The target is bovine bS6m, a protein of the small subunit of the mitochondrial ribosome. Its binding site spans a helix and the neighboring strands, where nonpolar side chains lie among charged ones.

Target sequence: PRYELALILKAMQRPETAAALKRTLEALMDRGAVVRSLENLGERTLPYKMSAHSQRHTRGGYFLVDFYAPTTTVASIMEHLSRDIDVIRPNVVKHPLTQEVKECEGIVPVPLEEKLYSTKKRK

The starting design is a 78-residue minibinder that meets this site with its first and third helices.

Starting sequence: SRLAYLKYKGRIEFIYNFLDRWIEEYGSPDAPRARRRLRRMMRRAERRLYAARGGSRPALDPLSLEILSEFFDFVIAQ

This is the structural model for those sequences.
Amino acid sequence: PRYELALILKAMQRPETAAALKRTLEALMDRGAVVRSLENLGERTLPYKMSAHSQRHTRGGYFLVDFYAPTTTVASIMEHLSRDIDVIRPNVVKHPLTQEVKECEGIVPVPLEEKLYSTKKRK
Amino acid sequence: SRLAYLKYKGRIEFIYNFLDRWIEEYGSPDAPRARRRLRRMMRRAERRLYAARGGSRPALDPLSLEILSEFFDFVIAQ
């Protein structure tokens, strides 16, 4: 199935953030997940103070990972991420099957107009 | 096969694009140099995947992981 991982990382300097992303992607791929996209949503103030690993956080780096993996793999991925001290909150949501690989007719297909560049809109 | 090559190329291309954009957002004077080197690393990765296209799928999985690690290790060192 297809999933979305909403990853909130500690507000860290660039090398530490890259290292945490590397660990996250490696964990996904080592377990056979196919990563489809990774998007940096930016560092932002959290909607509430979040506690993780005995620390309170008011800001975090927000990332979105789109991936495909077996359902049984998700639990292992979540356990790994929950142990990562640099990860404030991993949250995986099952992506509804919207890819009409066999039926492109009765359902509005993915608006391809955005395929000219990265998946994220021109901004 | 060529289809396998294209699939694995696509899988690493998203990370290249993400890191390239991220380096650009650094704003540092060294960003253009780092982006040029990352681009060369991507071209090398494409050649490595293409050369492996006739091999088994198990060979392409560890290669793609190695390439991802190389990309991130480069960015971490910046």
């Amino acid at each position: 199935p297809r999933y979305e991982l909403a990853l909130i990382l500690k507000a860290m300097q660039r090398p530490e953030t890259a290292a945490a992303l590397k660990r996250t992607l490696e964990a996904l791929m080592d377990r056979g997940a196919v990563v489809r996209s990774l998007e940096n949503l930016g560092e932002r103030t959290l909607p509430y103070k979040m506690s993780a690993h005995s620390q309170r956080h008011t800001r975090g780096g927000y990332f979105l990972v789109d991936f495909y993996a077996p359902t049984t793999t998700v639990a292992s991925i979540m356990e790994h991420l929950s142990r990562d001290i640099d990860v404030i909150r991993p949250n995986v949501v099952k992506h509804p099957l919207t890819q009409e690989v066999k039926e492109c007719e009765g359902i509005v297909p993915v608006p391809l107009e955005e395929k000219l560049y990265s998946t994220k809109k021109r901004k | 096969s060529r289809l396998a090559y294209l699939k694995y190329k696509g899988r690493i291309e998203f990370i290249y694009n993400f890191l390239d954009r991220w380096i650009e957002e650094y704003g540092s004077p060294d960003a253009p140099r780092a982006r040029r080197r990352l681009r060369r690393m991507m071209r090398r990765a494409e050649r490595r995947l293409y050369a492996a296209r006739g091999g088994s799928r198990p060979a392409l999985d560890p290669l793609s992981l190695e390439i991802l690690s190389e990309f991130f290790d480069f960015v971490i060192a910046q």

All structures and binding effects described here are computed predictions, and none is an experimental measurement. Each mutant is made from, and compared with, the current lead, meaning the best design so far.

## Mutant 1: I76Y

Ile76, on the binder's third helix, rests against target Ala18 and Ala19. With tyrosine there, the design is expected to be a weaker binder. No reliable bound structure emerges, but a large ring may fit poorly so close to the target helix.

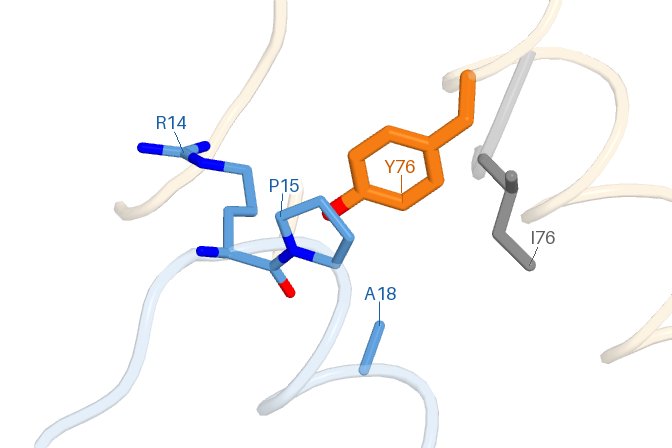
I76Y near target Arg14, Pro15 and Ala18, with the old binder overlaid on the new pose; the old side chain is gray, the new one orange and target residues blue. The close-ups each come from a single predicted structure, whose polar contacts are dashed; the text goes by what most predictions agree on, which may be fewer bonds.

## Mutant 2: W22T

On the binder's first helix, Trp22 touches target Arg14, Thr17, Ala18 and Leu21. Threonine is expected to give a weaker binder. The mutant's placement is uncertain, though such a small side chain probably cannot cover the same surface.

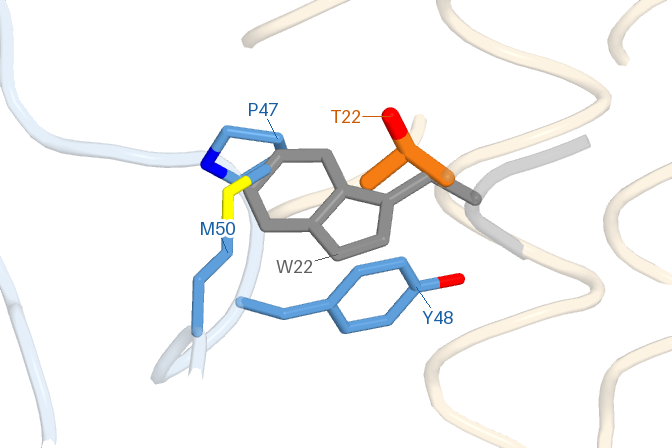
W22T with target Pro47, Tyr48 and Met50, the old binder overlaid on the new pose.

## Mutant 3: D73Q

Binder Asp73, on the third helix, forms a salt bridge with target Lys22. The glutamine mutant is expected to be a weaker binder. Its contacts cannot be assigned reliably, but losing the negative charge is a plausible cause.

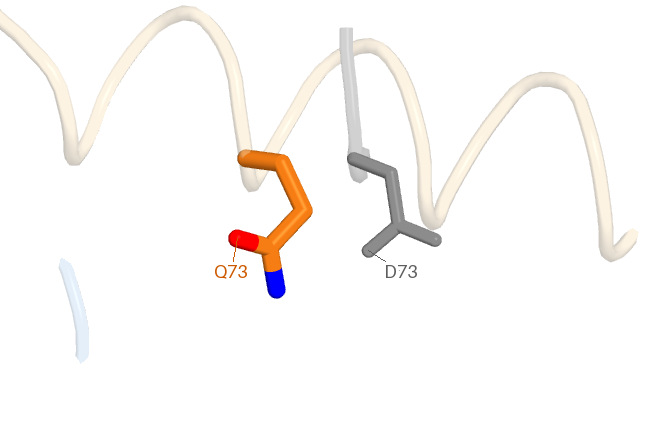
D73Q, the old binder overlaid on the new pose, with no target residue close enough to draw.

## Mutant 4: S69Y

One turn away, binder Ser69 hydrogen-bonds to the same target lysine. A weaker binder is expected with tyrosine. The model offers no dependable pose, so crowding by the ring is only a possible explanation.

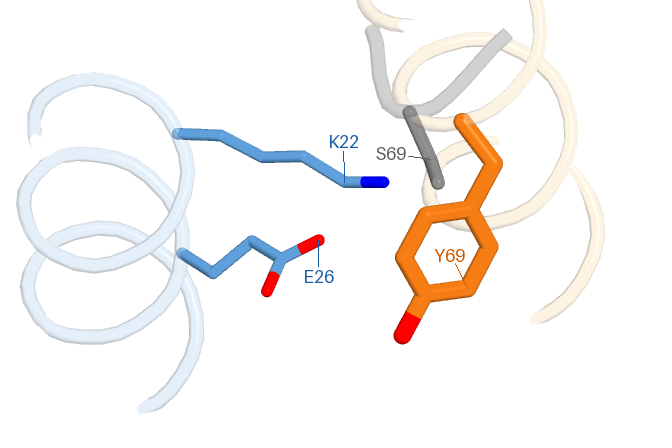
S69Y with target Lys22 and Glu26.

## Mutant 5: K7D

Lys7, on the binder's first helix, has no consistent contact with the target. Reversing its charge with aspartate is expected to make a weaker binder, so the starting design remains the current lead. The new pose is uncertain, and contacts do not explain the result.

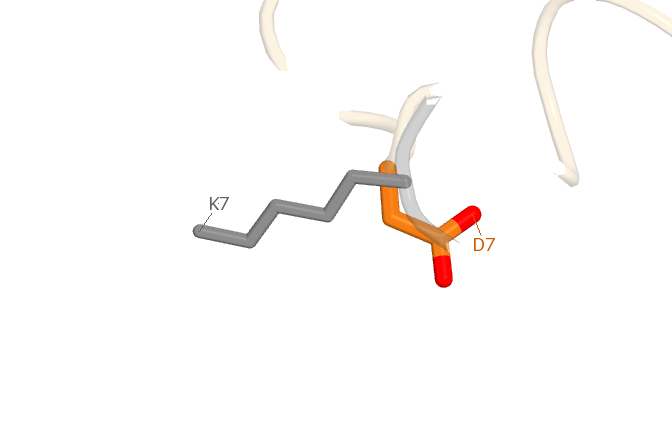
K7D, the old binder overlaid on the new pose, with no target residue within drawing range.

## Mutant 6: F14V

Phe14, on the binder's first helix, lies across target strand residues Val35, Arg36, Ser37 and Leu38. The valine mutant is expected to be a far stronger binder and becomes the current lead.

Valine touches only Arg36 and Ser37 of that strand, while binder Trp22 gains contact with target Phe63. The smaller side chain may let the whole helix settle better, even though it touches less itself.

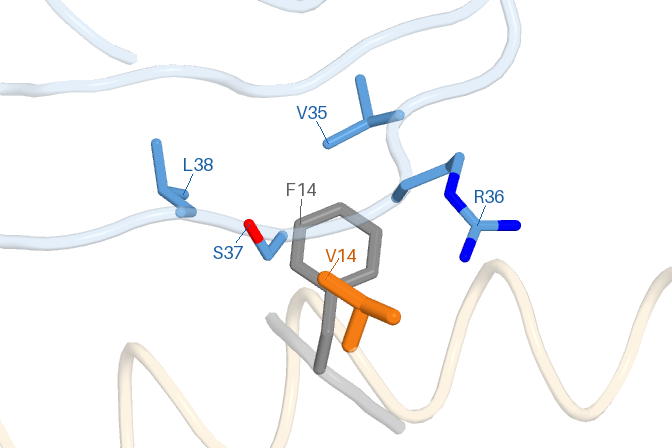
F14V with target Val35, Arg36, Ser37 and Leu38.

## Mutant 7: F18M

Binder Phe18, a turn farther along, bridges Leu21 on the target helix and Leu38, Glu39, Asn40 and Phe63 on its strands. With methionine, a far weaker binder is expected. No trustworthy pose results; a flexible chain probably cannot replace the broad, rigid ring at this junction.

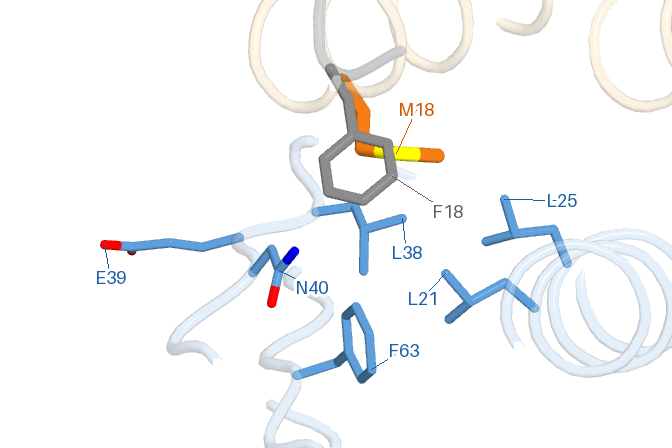
F18M with target Leu21, Leu25, Leu38, Glu39, Asn40 and Phe63.

## Mutant 8: L65W

Leu65, on the binder's third helix, contacts target Met29. Tryptophan here is expected to produce a far weaker binder.

The ring reaches target Glu26, Met29 and Asp30, and binder Ile15 gains target Leu25. However, binder Arg11, Trp22 and Leu68 lose target Val34, Phe63 and Leu25, respectively. The added bulk seems to shift the rest of the interface.

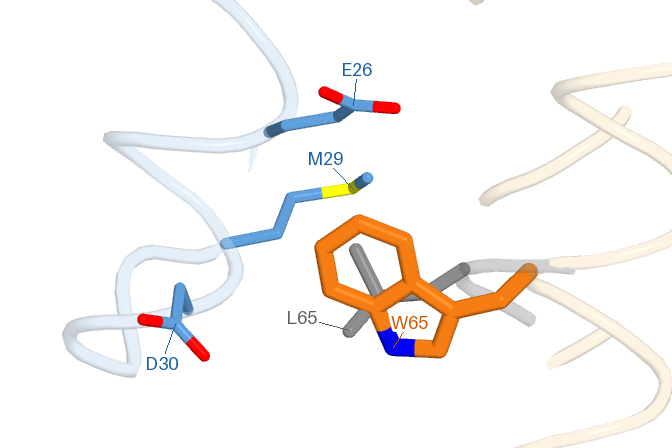
L65W with target Glu26, Met29 and Asp30.

## Mutant 9: I15M

Ile15, on the binder's first helix, only grazes target Leu25 and Leu38. The methionine version is expected to be a weaker binder.

Methionine sits against target Leu25 and Val35, and binder Glu25 and Tyr26 gain hydrogen bonds to target Asn40 and Arg14, respectively. Yet binder Leu68 loses target Leu25, and binder Phe72 loses target Ala18. Gains along the first helix may come at the expense of the third.

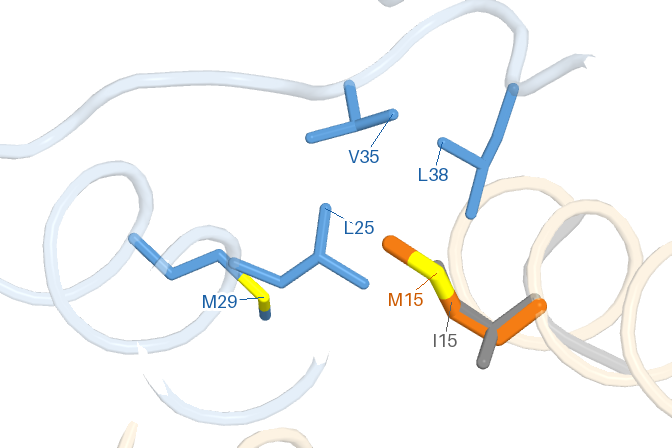
I15M with target Leu25, Met29, Val35 and Leu38.

## Mutant 10: S69D

Aspartate replaces binder Ser69, the hydrogen-bond partner of target Lys22. This mutant is expected to be a weaker binder. The aspartate lies against Lys22 and forms a salt bridge with it, while binder Leu68 gains target Glu26. That glutamate is also close to the new negative charge, and repulsion may offset the attraction.

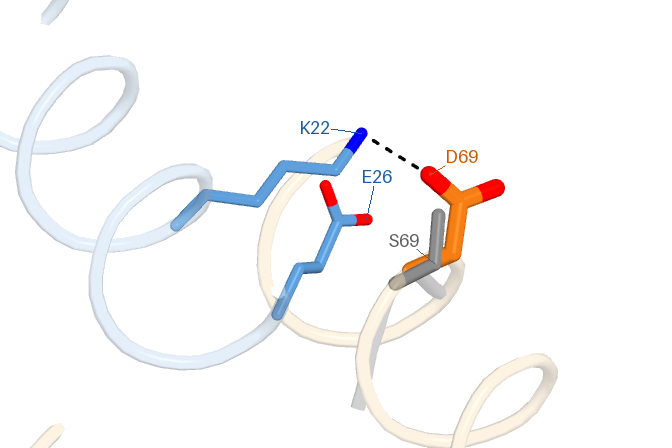
S69D with target Lys22 and Glu26.

## Mutant 11: R11T

Arg11, on the binder's first helix, leans on target Val34. Threonine is expected to make a stronger binder, and the substitution joins F14V in the current lead.

Threonine contacts target Met29 and Val35 and hydrogen-bonds to the Val35 backbone. Binder Lys7, Ile15 and Leu68 also gain target Val34, Leu25 and Glu26, respectively. A short polar side chain probably suits the strand's backbone while allowing a closer approach.

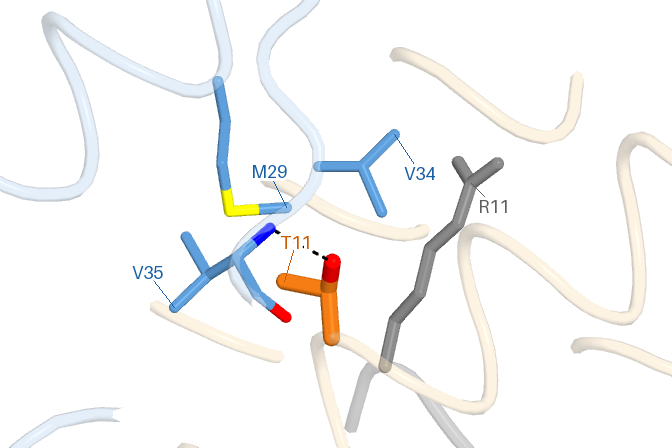
R11T with target Met29, Val34 and Val35.

## Mutant 12: K7E

Binder Lys7 now touches target Val34. With glutamate, predicted binding is about the same, and lysine stays. Glutamate keeps that contact, binder Glu25 gains a salt bridge with target Arg14, and binder Arg57 hydrogen-bonds to the backbone of target Gly32. These additions bring no clear benefit, perhaps because polar groups must shed water to pair.

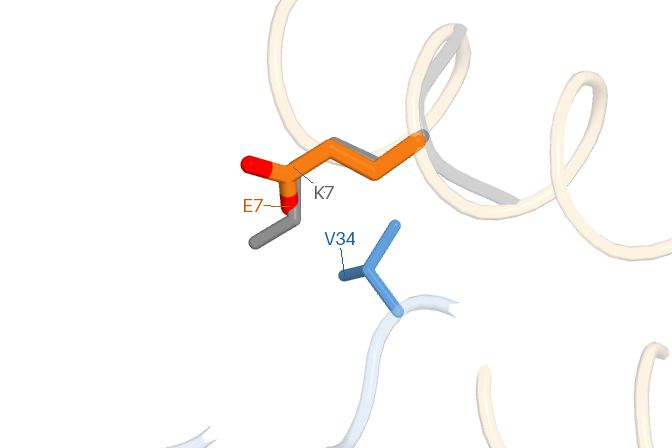
K7E with target Val34.

## Mutant 13: E25N

Glu25, on the binder's first helix, just brushes target Asn40. The asparagine mutant is expected to be a comparable binder and is not carried forward. It makes no persistent contact here, suggesting that this position contributes little.

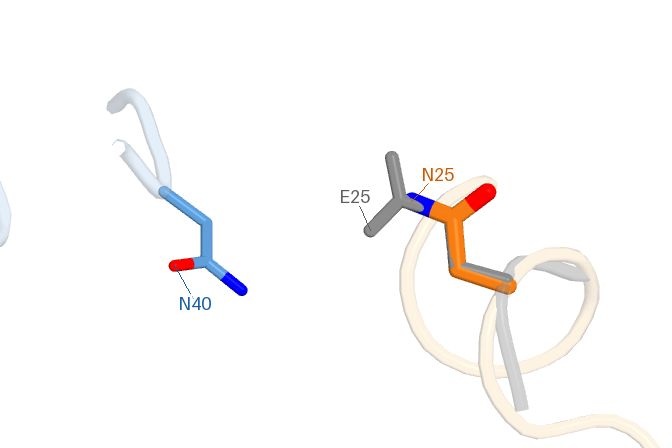
E25N with target Asn40.

## Mutant 14: Y26W

Next along the binder, Tyr26 rests against target Arg14. Tryptophan leaves expected binding essentially unchanged, so the current lead stands. The new ring still meets Arg14. Binder Val14 gains target Val35 while binder Trp22 loses its packing with target Arg14 and Phe63, changes that may cancel out.

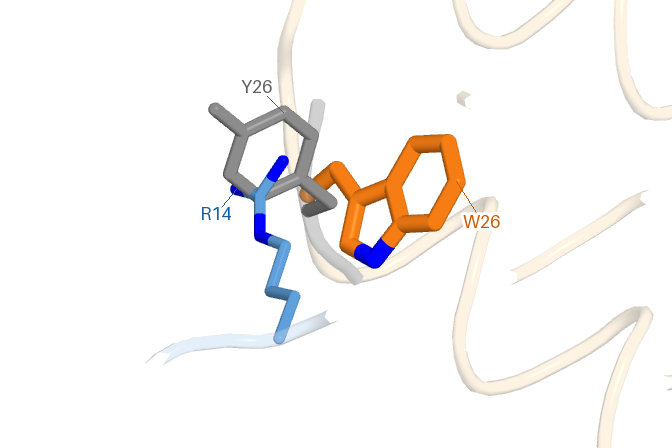
Y26W with target Arg14.

## Mutant 15: Y26S

Serine removes the ring that binder Tyr26 lays against target Arg14. The result is expected to be a slightly stronger binder and becomes the current lead. Serine still touches Arg14, while binder Trp22 loses target Leu21. A ring seems unnecessary here, but the contacts do not explain the small gain.

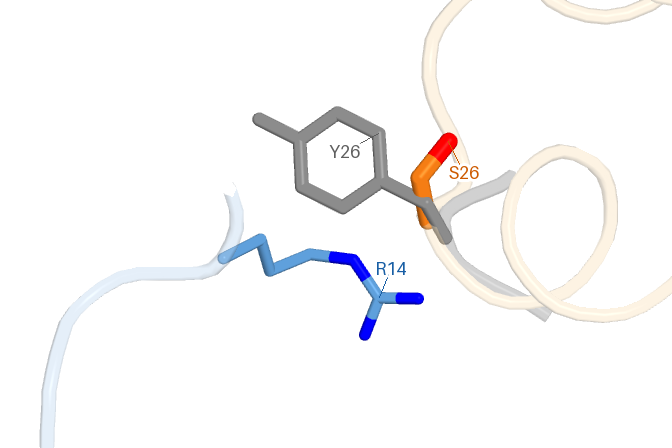
Y26S with target Arg14.

## Mutant 16: S69N

Binder Ser69, still hydrogen-bonded to target Lys22, changes to asparagine. A similar binder is expected, and serine is retained. Asparagine rests against the lysine without the hydrogen bond, and binder Leu65 regains target Met29, a contact absent from the current lead. Packing may compensate for the lost bond.

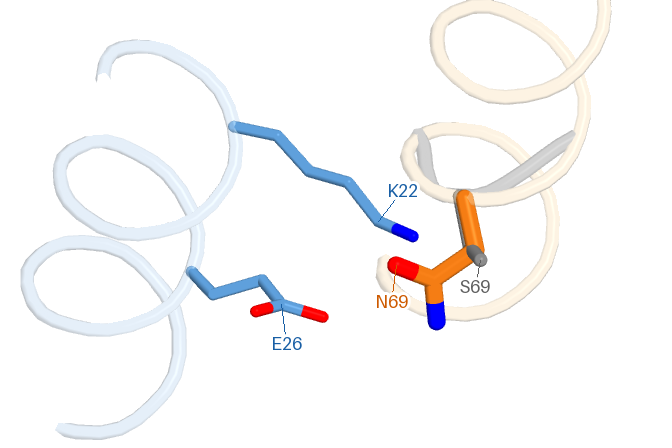
S69N with target Lys22 and Glu26.

## Mutant 17: S69D

Aspartate again replaces binder Ser69 beside target Lys22, now with R11T and Y26S present. Predicted binding is about level with the current lead, which stays.

The packing and salt bridge with target Lys22 recur, as does the closeness to target Glu26. Binder Val14 gains target Leu38, and binder Leu65 gains target Met29. Since this substitution was unfavorable earlier, the balance of attraction and repulsion may depend on the surrounding design.

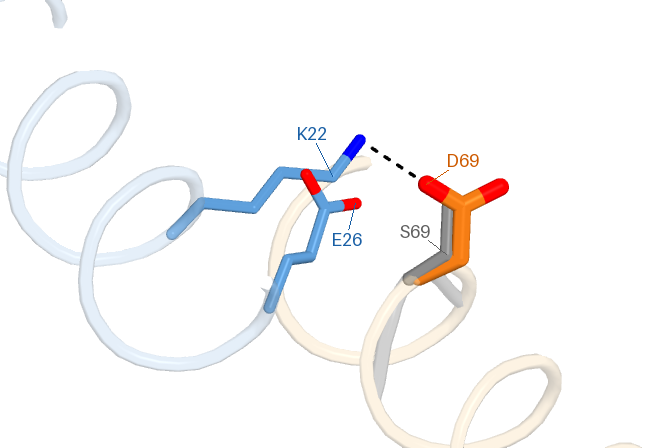
S69D with target Lys22 and Glu26.

## Mutant 18: F72W

Phe72, on the binder's third helix, nestles against target Ala18, Leu21, Lys22 and Leu25. Tryptophan is expected to give a slightly weaker binder. It keeps those partners, while binder Leu65 gains target Met29 and binder Ile76 gains target Lys22. The contacts show no obvious penalty, though the larger ring may fit less comfortably.

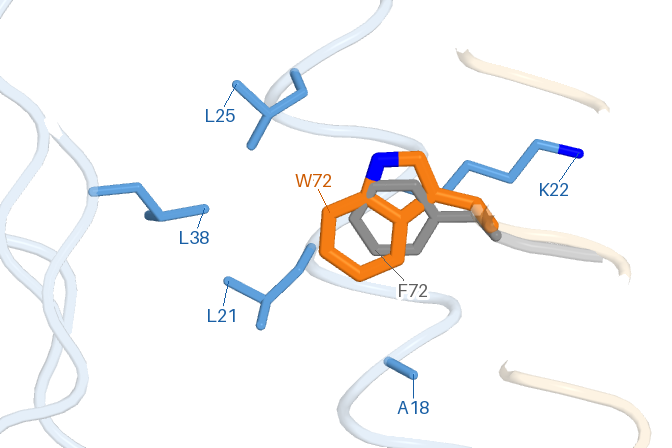
F72W with target Ala18, Leu21, Lys22, Leu25 and Leu38.

## Mutant 19: W22F

Binder Trp22 now contacts target Arg14, Thr17, Ala18 and Phe63, and its backbone hydrogen-bonds to Arg14. The phenylalanine mutant is expected to bind about equally well and is not adopted. Of those contacts it loses only Phe63, while binder Leu65 gains target Met29. Unlike threonine, a smaller aromatic ring apparently covers enough of this patch.

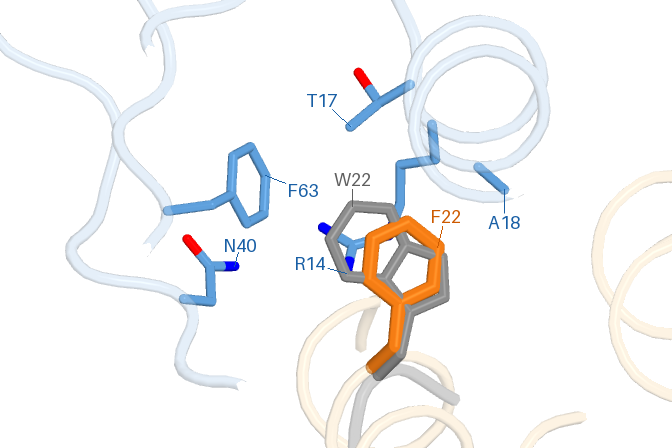
W22F with target Arg14, Thr17, Ala18, Asn40 and Phe63.

## The resulting design

The best design overall is mutant 15, carrying R11T/F14V/Y26S. It is expected to be a far stronger binder than the start, and its interface is modelled with confidence.

Final sequence: SRLAYLKYKGTIEVIYNFLDRWIEESGSPDAPRARRRLRRMMRRAERRLYAARGGSRPALDPLSLEILSEFFDFVIAQ

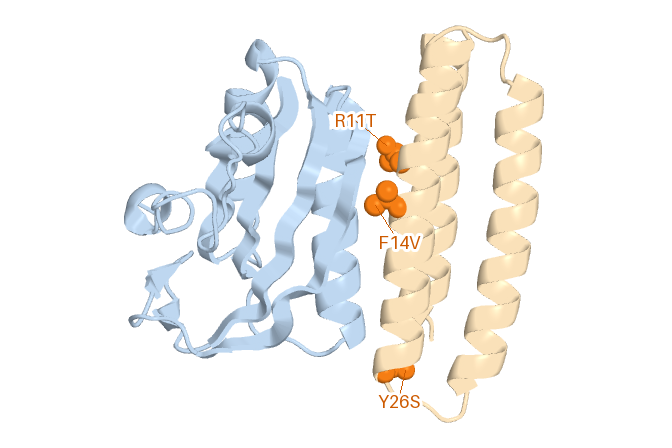
The final complex, with the target pale blue, the binder pale orange and the side chains changed by R11T/F14V/Y26S as orange spheres.

The predictions favor a binder with an aromatic center: Phe18 between the target's helix and strands, tryptophan or phenylalanine at position 22, and Phe72 against the target helix. Binder Ile15, Leu68 and Ile76 add nonpolar packing around it. Facing the target strand, they favor the compact Val14 and Thr11, the latter hydrogen-bonding to the target backbone. Target Lys22 is well served by binder Asp73 and a small polar residue at position 69, and serine is enough at binder position 26.

The predictions disfavor large rings at binder positions 14, 65, 69 and 76, methionine at 15 or 18, and loss of the ring at 22 or the charge at 73. Aspartate at 7 is unfavorable in the starting design, and at 69, close to target Glu26, it is at best neutral.